# Nanobody substitutions against dihydrodipicolinate reductase

The target was dihydrodipicolinate reductase from Rhodobacterales.

Target sequence: MRQIALMIAVSCAVSPLWAAEWRVLSGEEVQAALEGRKLVYGNGAWQELRASGRTLYNAGQDSWGHWGVRDGKYCSTWPPSDLWACYVLESDGEALRFTGKSGDVTTGRYADE

Starting nanobody, numbered sequentially rather than by an antibody scheme: QVQLQESGGGLVQAGGSLRLSCTVSGRTFSIVAMGWFRQAAGKGREFVAAMIWSDGTTYHTDSVKGRFTISKDSAKNTMYLQMNSLKPEDTAVYYCAHRSSYGPGFFAIGNLNWGQGTQVTVSS

Here is the predicted structure of the unmutated complex.
Amino acid sequence: MRQIALMIAVSCAVSPLWAAEWRVLSGEEVQAALEGRKLVYGNGAWQELRASGRTLYNAGQDSWGHWGVRDGKYCSTWPPSDLWACYVLESDGEALRFTGKSGDVTTGRYADE
Amino acid sequence: QVQLQESGGGLVQAGGSLRLSCTVSGRTFSIVAMGWFRQAAGKGREFVAAMIWSDGTTYHTDSVKGRFTISKDSAKNTMYLQMNSLKPEDTAVYYCAHRSSYGPGFFAIGNLNWGQGTQVTVSS
């Protein structure tokens, strides 16, 4: 399926309804969407999510953590912090959208295709 | 480009209280989250507490829950850590940290801006 993500250029952009359809992923779908994959976020930050449950996040420097799926959500922890932060994960078929506890939204795109 | 200024450290008896402050300044910056970390002599740096700036959501490590309270004054770009019922094991250099962006690595410590630290010493 060819995806057409429409945005932009406000003056002439026409977005097909399906290009704006975000669907909440189940726990199994979250695992499948993330395991073994690399994502790039806005501002150039990136993340690798390993099948082992290890994850590497970089926004200028490397940070290692652990990730997993809990109650249908992507969750991660970043030593020395022992807190687990969880995010509802949605997909539009091409990108992933992470929504945190405060309603903060971050979009990631696959970089390892 | 962003500077963090901590204050409020010092010597206090066990059971006592201190309030730490951290003010963010600089030419151009945003505050998405701020937090407190500490490092005892000979130990690694550890997480204490953090706050999401927009809605005030807070996080605390288990050993300080109920004793430490994180808060802010948005008009002054200042975060506070109220430390009550202090124990000798709370003795450490306390560092303020600041993050300007959201993301799934929210607490990824290597990507924070850091203050210079302020010493807290709790005597028995």
């Amino acid at each position: 399926m060819r995806q057409i993500a429409l945005m932009i250029a406000v003056s002439c952009a026409v977005s097909p309804l399906w290009a704006a359809e975000w669907r909440v992923l189940s726990g199994e779908e979250v695992q499948a969407a993330l395991e073994g994959r690399k994502l790039v976020y806005g501002n150039g930050a990136w993340q690798e999510l390993r099948a082992s449950g290890r994850t590497l996040y970089n926004a200028g420097q490397d940070s290692w953590g652990h990730w997993g799926v809990r109650d249908g959500k992507y969750c991660s922890t970043w030593p020395p912090s022992d807190l687990w932060a969880c995010y509802v994960l949605e997909s539009d078929g091409e990108a992933l959208r992470f929504t945190g506890k405060s309603g903060d939204v971050t979009t990631g795109r696959y970089a390892d295709e | 480009q962003v500077q963090l200024q901590e204050s409020g450290g010092g010597l206090v008896q066990a059971g006592g209280s201190l309030r730490l402050s951290c003010t963010v300044s600089g030419r151009t910056f945003s505050i998405v989250a701020m937090g407190w970390f500490r490092q005892a002599a000979g130990k690694g740096r550890e997480f204490v507490a953090a706050m999401i700036w927009s809605d005030g959501t807070t996080y605390h490590t288990d050993s300080v829950k109920g004793r430490f309270t994180i808060s802010k004054d948005s008009a002054k770009n200042t975060m506070y850590l109220q430390m009550n019922s202090l124990k000798p094991e709370d003795t450490a250099v306390y560092y303020c940290a600041h993050r300007s962006s959201y993301g799934p690595g929210f607490f990824a410590i290597g990507n924070l801006n850091w203050g210079q630290g302020t010493q807290v010493t709790v005597s028995s």

All structures and outcomes here were predicted by computation, not measured.

## I52M + F107N

The binder's Ile52 in CDR2 lay against target Ser102, and its Phe107 in CDR3 against target Leu83. Replacing both was computed to be unfavorable relative to the starting design, which remained the incumbent. The variant could not be placed reliably. A polar asparagine may have been a poor partner for leucine.

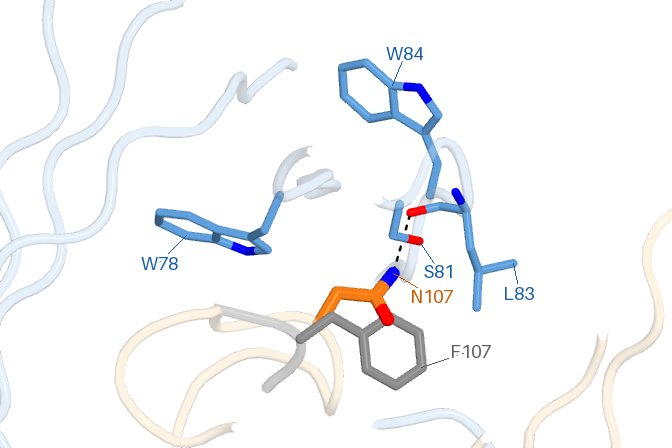
F107N, with the old side chain gray, the new one orange, and target Trp78, Ser81, Leu83 and Trp84 blue. Dashes in these pictures mark polar contacts in a single prediction; some don't hold up in repeat predictions, and the text doesn't count them.

## G103Y + G105Y

Two CDR3 glycines became tyrosines. Gly103 had a backbone hydrogen bond to target Tyr87, while Gly105 grazed target Tyr57 and Trp78. The computed effect was unfavorable, and no dependable complex emerged. The loop may have lacked room for two rings, or needed glycine's flexibility.

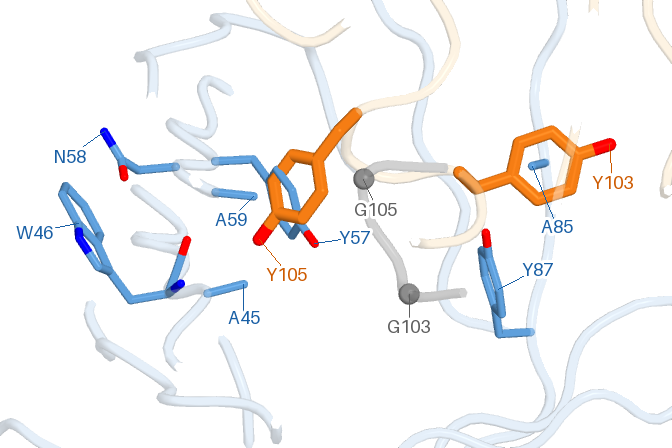
G103Y + G105Y overlaid on the incumbent's pose, near target Tyr57, Ala85 and Tyr87.

## D55E + R99I

Asp55 in CDR2 only brushed target Ser102, as Arg99 in CDR3 did target Tyr57. This pair was computed to be neutral and was not kept. Binder Glu55 formed a hydrogen bond to target Ser102, whereas Ile99 made no lasting contact, so a small gain and a small loss may have cancelled.

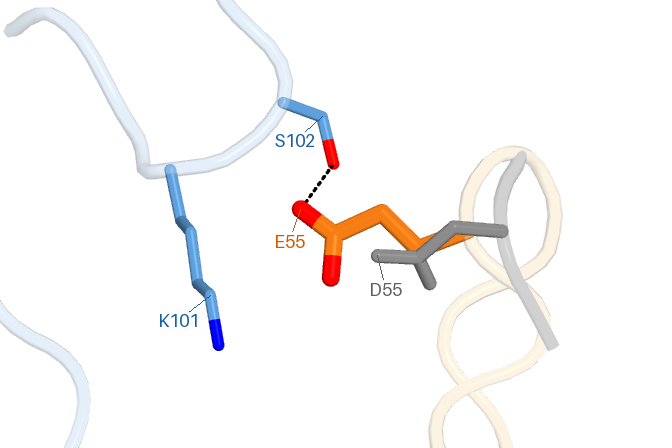
D55E beside target Lys101 and Ser102, with the incumbent overlaid on the variant's pose.

## I52F + F107M

Binder Ile52, against target Ser102, became aromatic, and binder Phe107, against target Leu83, became methionine. The prediction was essentially unchanged, and the incumbent stayed. Phe52 found no steady partner, while Met107 lightly touched target Trp78, Ser81 and Leu83. Methionine plausibly preserved some of the nonpolar character that asparagine had removed.

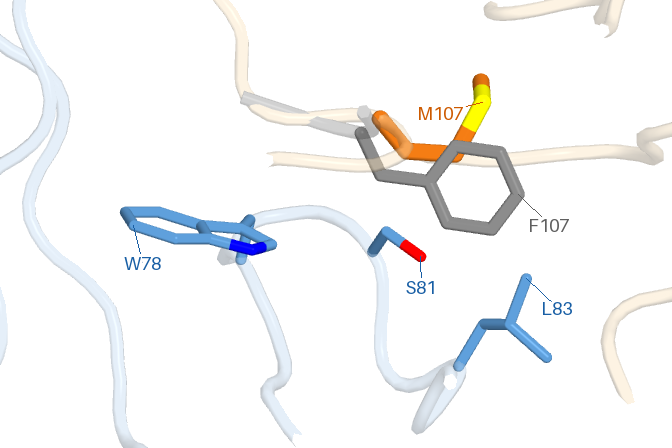
F107M with target Trp78, Ser81 and Leu83.

## Y102R + G110N

In CDR3, Tyr102 rested on target Asp104, and the Gly110 backbone hydrogen-bonded to target Ser63. Substituting both was computed to be unfavorable, leaving the binding mode uncertain. Arginine could in principle pair with aspartate, but any such benefit may have been outweighed by disturbing the backbone at binder position 110.

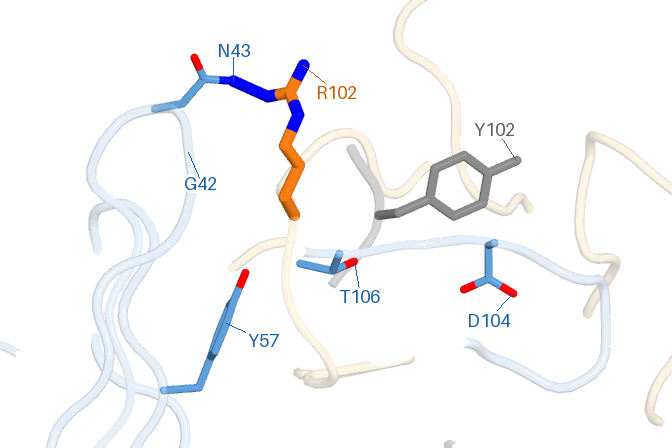
Y102R near target Asn43, Tyr57, Asp104 and Thr106.

## D55L + Y102S

Binder Asp55 skimmed target Ser102, and binder Tyr102 leaned on target Asp104. Their replacement was computed to be neutral and was not adopted. The new leucine packed against target Lys101 and Ser102, the serine grazed target Tyr57 and Thr106, and framework Phe37 gained contact with target Ser81. The tyrosine ring seemed dispensable, at least with added packing elsewhere.

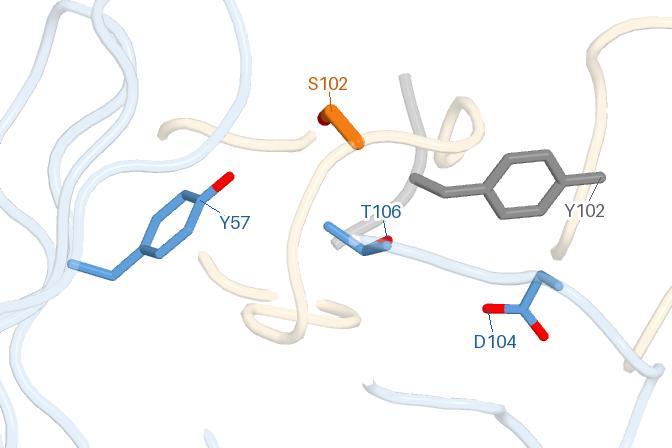
Y102S with target Tyr57, Asp104 and Thr106.

## G105F + A108L

Two small CDR3 residues were enlarged: Gly105, just touching target Tyr57 and Trp78, and Ala108, packed against that tryptophan. The computation came out unfavorable and gave no trustworthy pose. Hydrophobic groups often suit aromatic surfaces, but these may have been too large for the space.

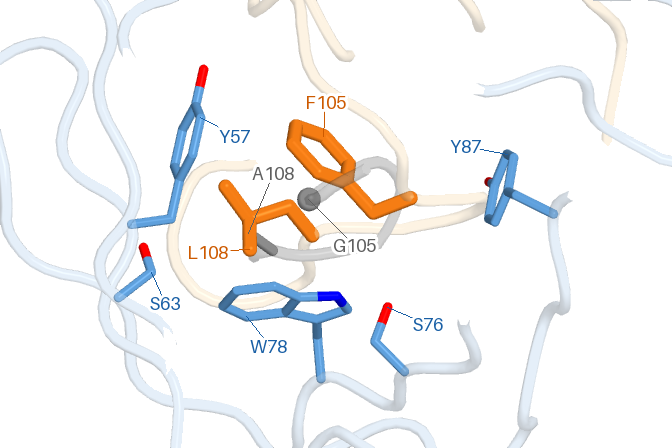
G105F + A108L among target Tyr57, Ser63, Trp78 and Tyr87.

## D55Q + A108K

Glutamine replaced binder Asp55, at the edge of target Ser102, and lysine replaced binder Ala108, on target Trp78. The variant was computed to be unfavorable, and its contacts could not be assigned. Since position 55 had tolerated other residues, the long, charged lysine was the likelier cause.

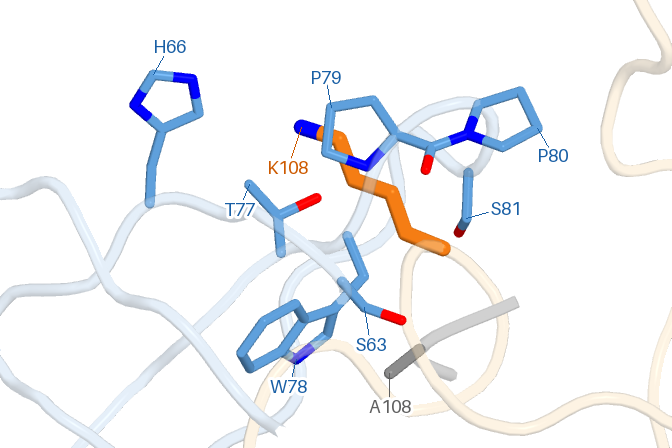
A108K overlaid on the incumbent's pose, near target Ser63, Trp78 and Pro80.

## G105E + A108G

Binder Gly105, which grazed target Tyr57 and Trp78, gained an acidic side chain, while Ala108 gave up the methyl that met target Trp78. The computed result was neutral, so the incumbent stood. Glu105 packed against both aromatics, Gly108 only brushed target Ser63 and Trp78, and binder Asn111 lost its packing on target Tyr57. Position 105 could thus accept a side chain, perhaps because its neighbor shrank.

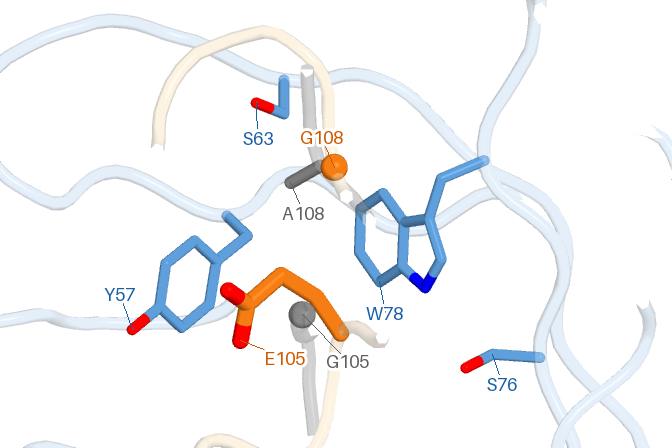
G105E + A108G with target Tyr57, Ser63, Ser76 and Trp78.

## S101E + F106L

In CDR3, Ser101 made glancing contact with target Asn43, and Phe106 with target Trp78 and Tyr87. This pair was computed to be strongly favorable, and the variant became the incumbent.

Glu101 hydrogen-bonded to target Asn43, while Leu106 only brushed target Tyr87. Elsewhere, binder Pro104 gained packing on target Thr106, Ile109 on target Trp78, and Asn111 bonded to the backbone of target Gly60. Glutamate's reach and a smaller residue at 106 may have let the loop settle, though their contributions were not separated.

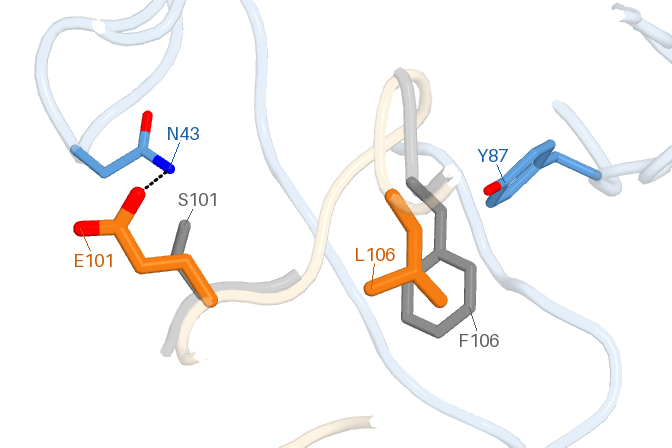
S101E + F106L with target Asn43 and Tyr87.

## D55T + I109S

In the new incumbent, Asp55 hydrogen-bonded to target Ser102 and Ile109 lay against target Trp78. Changing them was computed to be unfavorable. Binder Thr55 and Ile52 packed against target Ser102, Ser109 bonded to the backbone of target Pro79, and framework Phe37 met target Pro80 and Ser81. These gains apparently did not repay the lost isoleucine packing and hydrogen bonds, including that from binder Asn111 to target Gly60.

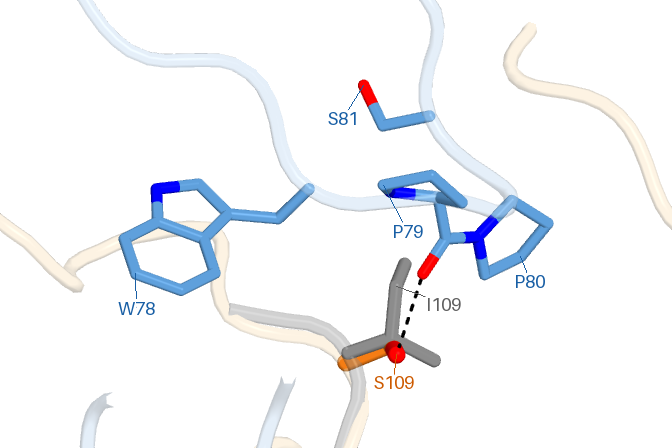
I109S beside target Trp78, Pro79, Pro80 and Ser81.

## I52W + Y102D

Binder Ile52 now scarcely reached target Ser102, while binder Tyr102 still rested on target Asp104. The computed outcome was favorable, and both substitutions were carried forward.

Trp52 spread across target Leu83, Ala85 and Lys101, and the Asp102 backbone bonded to target Asn43. Binder Val32, Phe37 and Ser54 gained contacts with target Asp104, Pro80 and Ser102, respectively. Binder Asp55 lost its hydrogen bond, and Phe107 its packing on target Leu83 and Ala85. The broad indole plausibly took over that nonpolar patch, although the aspartate may also have contributed.

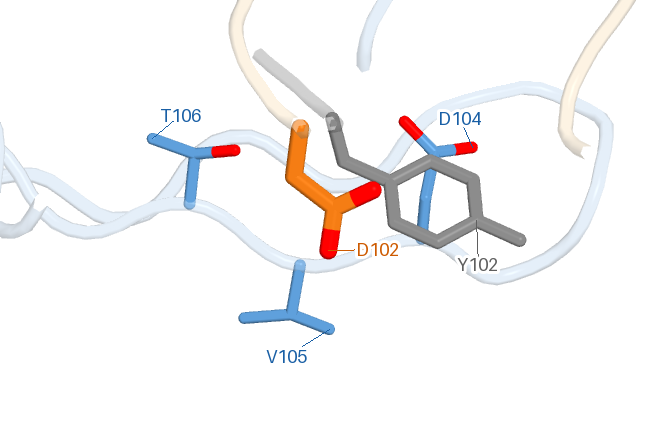
Y102D beside target Asp104, Val105 and Thr106.

## A50Y + N111W

Aromatics replaced CDR2 Ala50, which just reached target Leu83, and CDR3 Asn111, which sat against target Tyr57. The variant was computed to be strongly unfavorable, with no credible docking arrangement. Either ring could have crowded the interface, and tryptophan would not reproduce asparagine's hydrogen bonding.

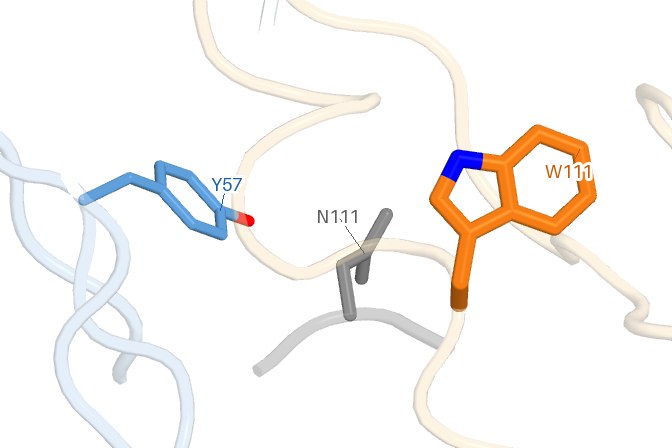
N111W overlaid on the incumbent's pose, beside target Tyr57.

## Y59N + L106K

Tyr59 in CDR2 hydrogen-bonded to target Asp82 and packed against it and Leu83, while binder Leu106 lay on target Ala85. The computed effect of replacing them was strongly unfavorable. No reliable structure resulted, but asparagine probably lacked tyrosine's reach, and lysine would have brought charge to a nonpolar contact.

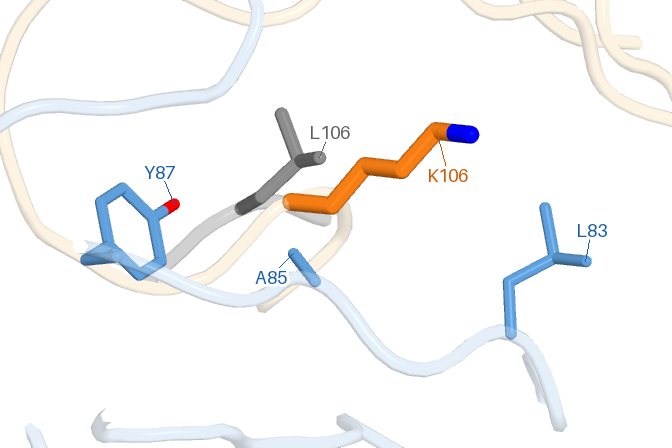
L106K with target Leu83, Ala85 and Tyr87.

## Y59V + A108D

Valine replaced binder Tyr59, the partner of target Asp82 and Leu83, and aspartate replaced binder Ala108, which lay against target Tyr57 and Trp78. Together they were computed to be strongly unfavorable, and the binder's placement was unresolved. Losing the tyrosine's hydrogen bond or burying a carboxylate against aromatic rings could each account for this.

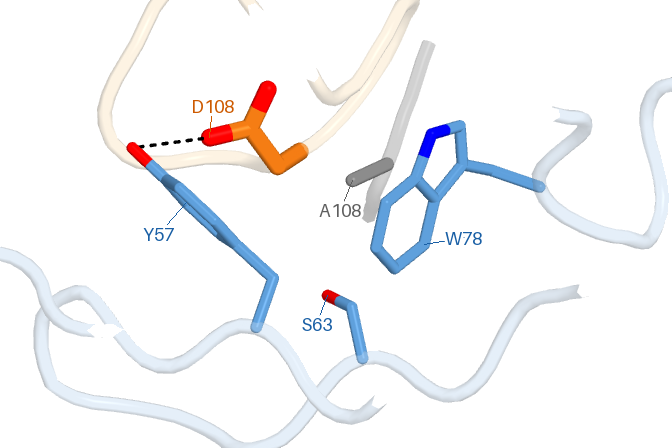
A108D with target Tyr57, Ser63 and Trp78.

## G110K + N111P

Late in CDR3, Gly110 bonded through its backbone to target Ser63, and Asn111 rested on target Tyr57. This variant was computed to be highly unfavorable and had no well-defined pose. Removing a glycine and adding an adjacent proline would restrict the backbone, possibly preventing the shape those contacts required.

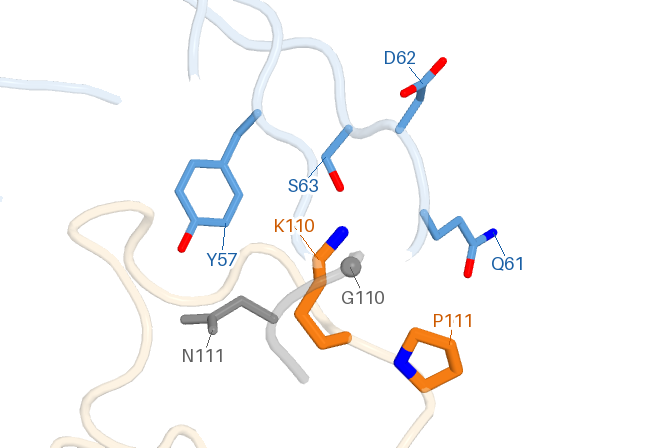
G110K + N111P overlaid on the incumbent's pose, near target Tyr57, Gln61, Asp62 and Ser63.

## D102Y + L106F

Two CDR3 residues reverted to their starting identities: Asp102, whose backbone bonded to target Asn43, and Leu106, which lay on target Ala85. The reversal was computed to be strongly unfavorable.

Tyr102 packed against target Ser102 and Asp104, and Phe106 kept the alanine contact while adding a backbone bond to target Trp78. Binder Thr57 traded packing for a hydrogen bond to target Lys101, and Pro104 bonded to target Tyr74. Binder Val32 and Phe47 lost their packing on target Asp104 and Leu83. These mixed changes did not explain so large a drop, but at least one of Asp102 and Leu106 evidently mattered.

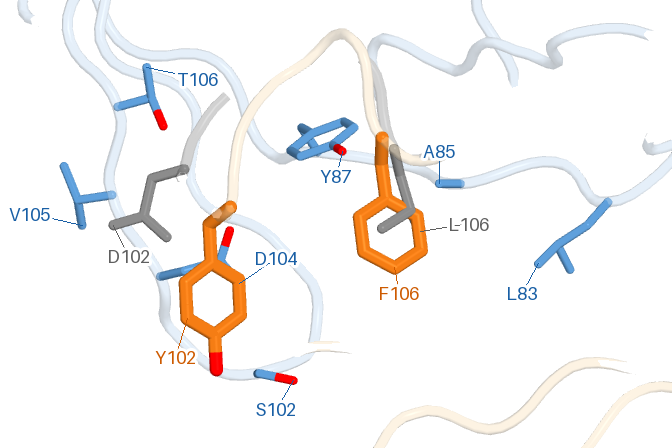
D102Y + L106F among target Ala85, Tyr87, Ser102 and Asp104.

## V32A + F107L

Val32 in CDR1 packed against target Asp104, while binder Phe107 by now only skimmed target Trp78 and Ser81. Shrinking both was computed to be strongly favorable, giving a new incumbent.

Ala32 barely reached target Asp104, and Leu107 settled against target Ser81 and Leu83. Binder Asp102 gained packing and a hydrogen bond with target Tyr87, and Thr57 switched from packing to hydrogen bonding with target Lys101. Binder Ser54 and Gly103 lost bonds to target Ser102 and Thr106. The smaller side chains may together have allowed a closer fit.

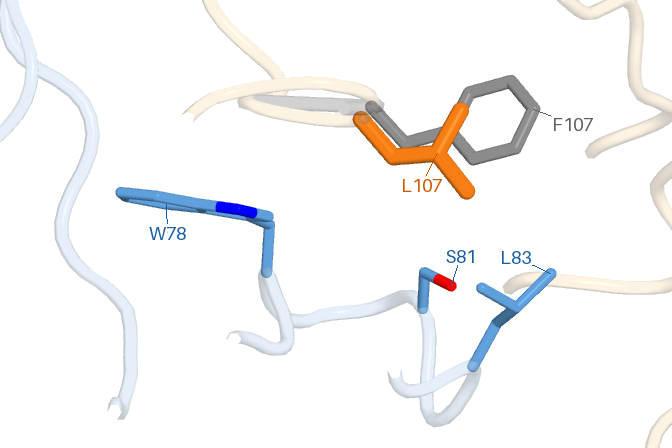
F107L with target Trp78, Ser81 and Leu83.

## D55E + G105R

Binder Asp55 now formed a salt bridge with target Lys101, and Gly105 still grazed target Tyr57 and Trp78. The computed outcome was strongly unfavorable, with no convincing complex. D55E kept the charge and had appeared in a neutral variant, so arginine was the likelier problem, although a longer acid might have disturbed the salt bridge.

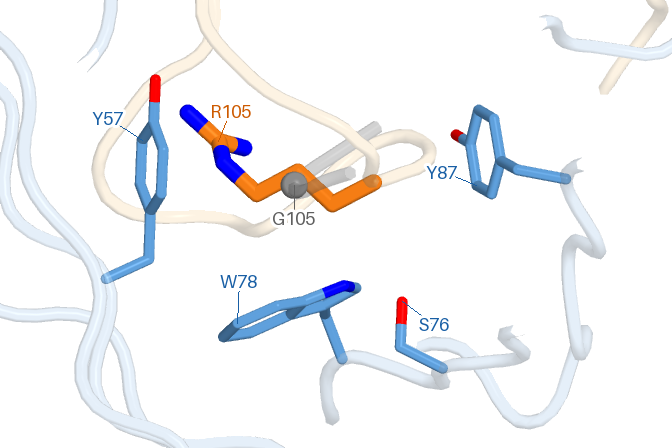
G105R among target Tyr57, Ser76, Trp78 and Tyr87.

## V32A + I52W + S101E + Y102D + F106L + F107L

The best design overall carried these substitutions. It was computed to be strongly favorable relative to the start, with a confidently predicted interface.

Final sequence: QVQLQESGGGLVQAGGSLRLSCTVSGRTFSIAAMGWFRQAAGKGREFVAAMWWSDGTTYHTDSVKGRFTISKDSAKNTMYLQMNSLKPEDTAVYYCAHRSEDGPGLLAIGNLNWGQGTQVTVSS

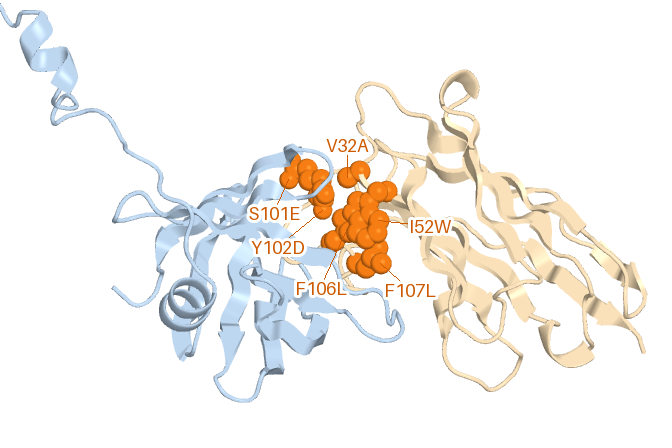
The final complex, with the target pale blue, the binder pale orange and the substituted side chains as orange spheres.

## What the target wanted from a binder

The predictions favored a compact CDR3 against the target's aromatic strands. Binder Pro104, never varied, packed against target Tyr41, Tyr74, Phe98 and Thr106. Binder Gly103 and Gly110 supplied backbone hydrogen bonds, Ala108 fitted against target Tyr57 and Trp78, Ile109 met target Pro80, and Asn111 met target Tyr57 and Ala59. Leucines were favored at binder positions 106 and 107, and acids at 101 and 102. Asp102 ended up bonded to target Tyr87 and Ser102, although Glu101's earlier bond was not among the final contacts.

In CDR2, the predictions favored aromatics and polar partners: Trp52 over target Leu83 and Ala85, Tyr59 on target Asp82 and Leu83, and Asp55 and Thr57 at target Lys101. Framework Phe37 and Phe47 covered target Pro80 and Ser81.

Because substitutions came in pairs, individual preferences remained inferences. The predictions argued against aromatics or arginine at binder position 105, anything larger than alanine at 108, lysine at 106, small polar residues at 107 or 109, and replacing the binder's Tyr59, Gly103, Gly110 or Asn111.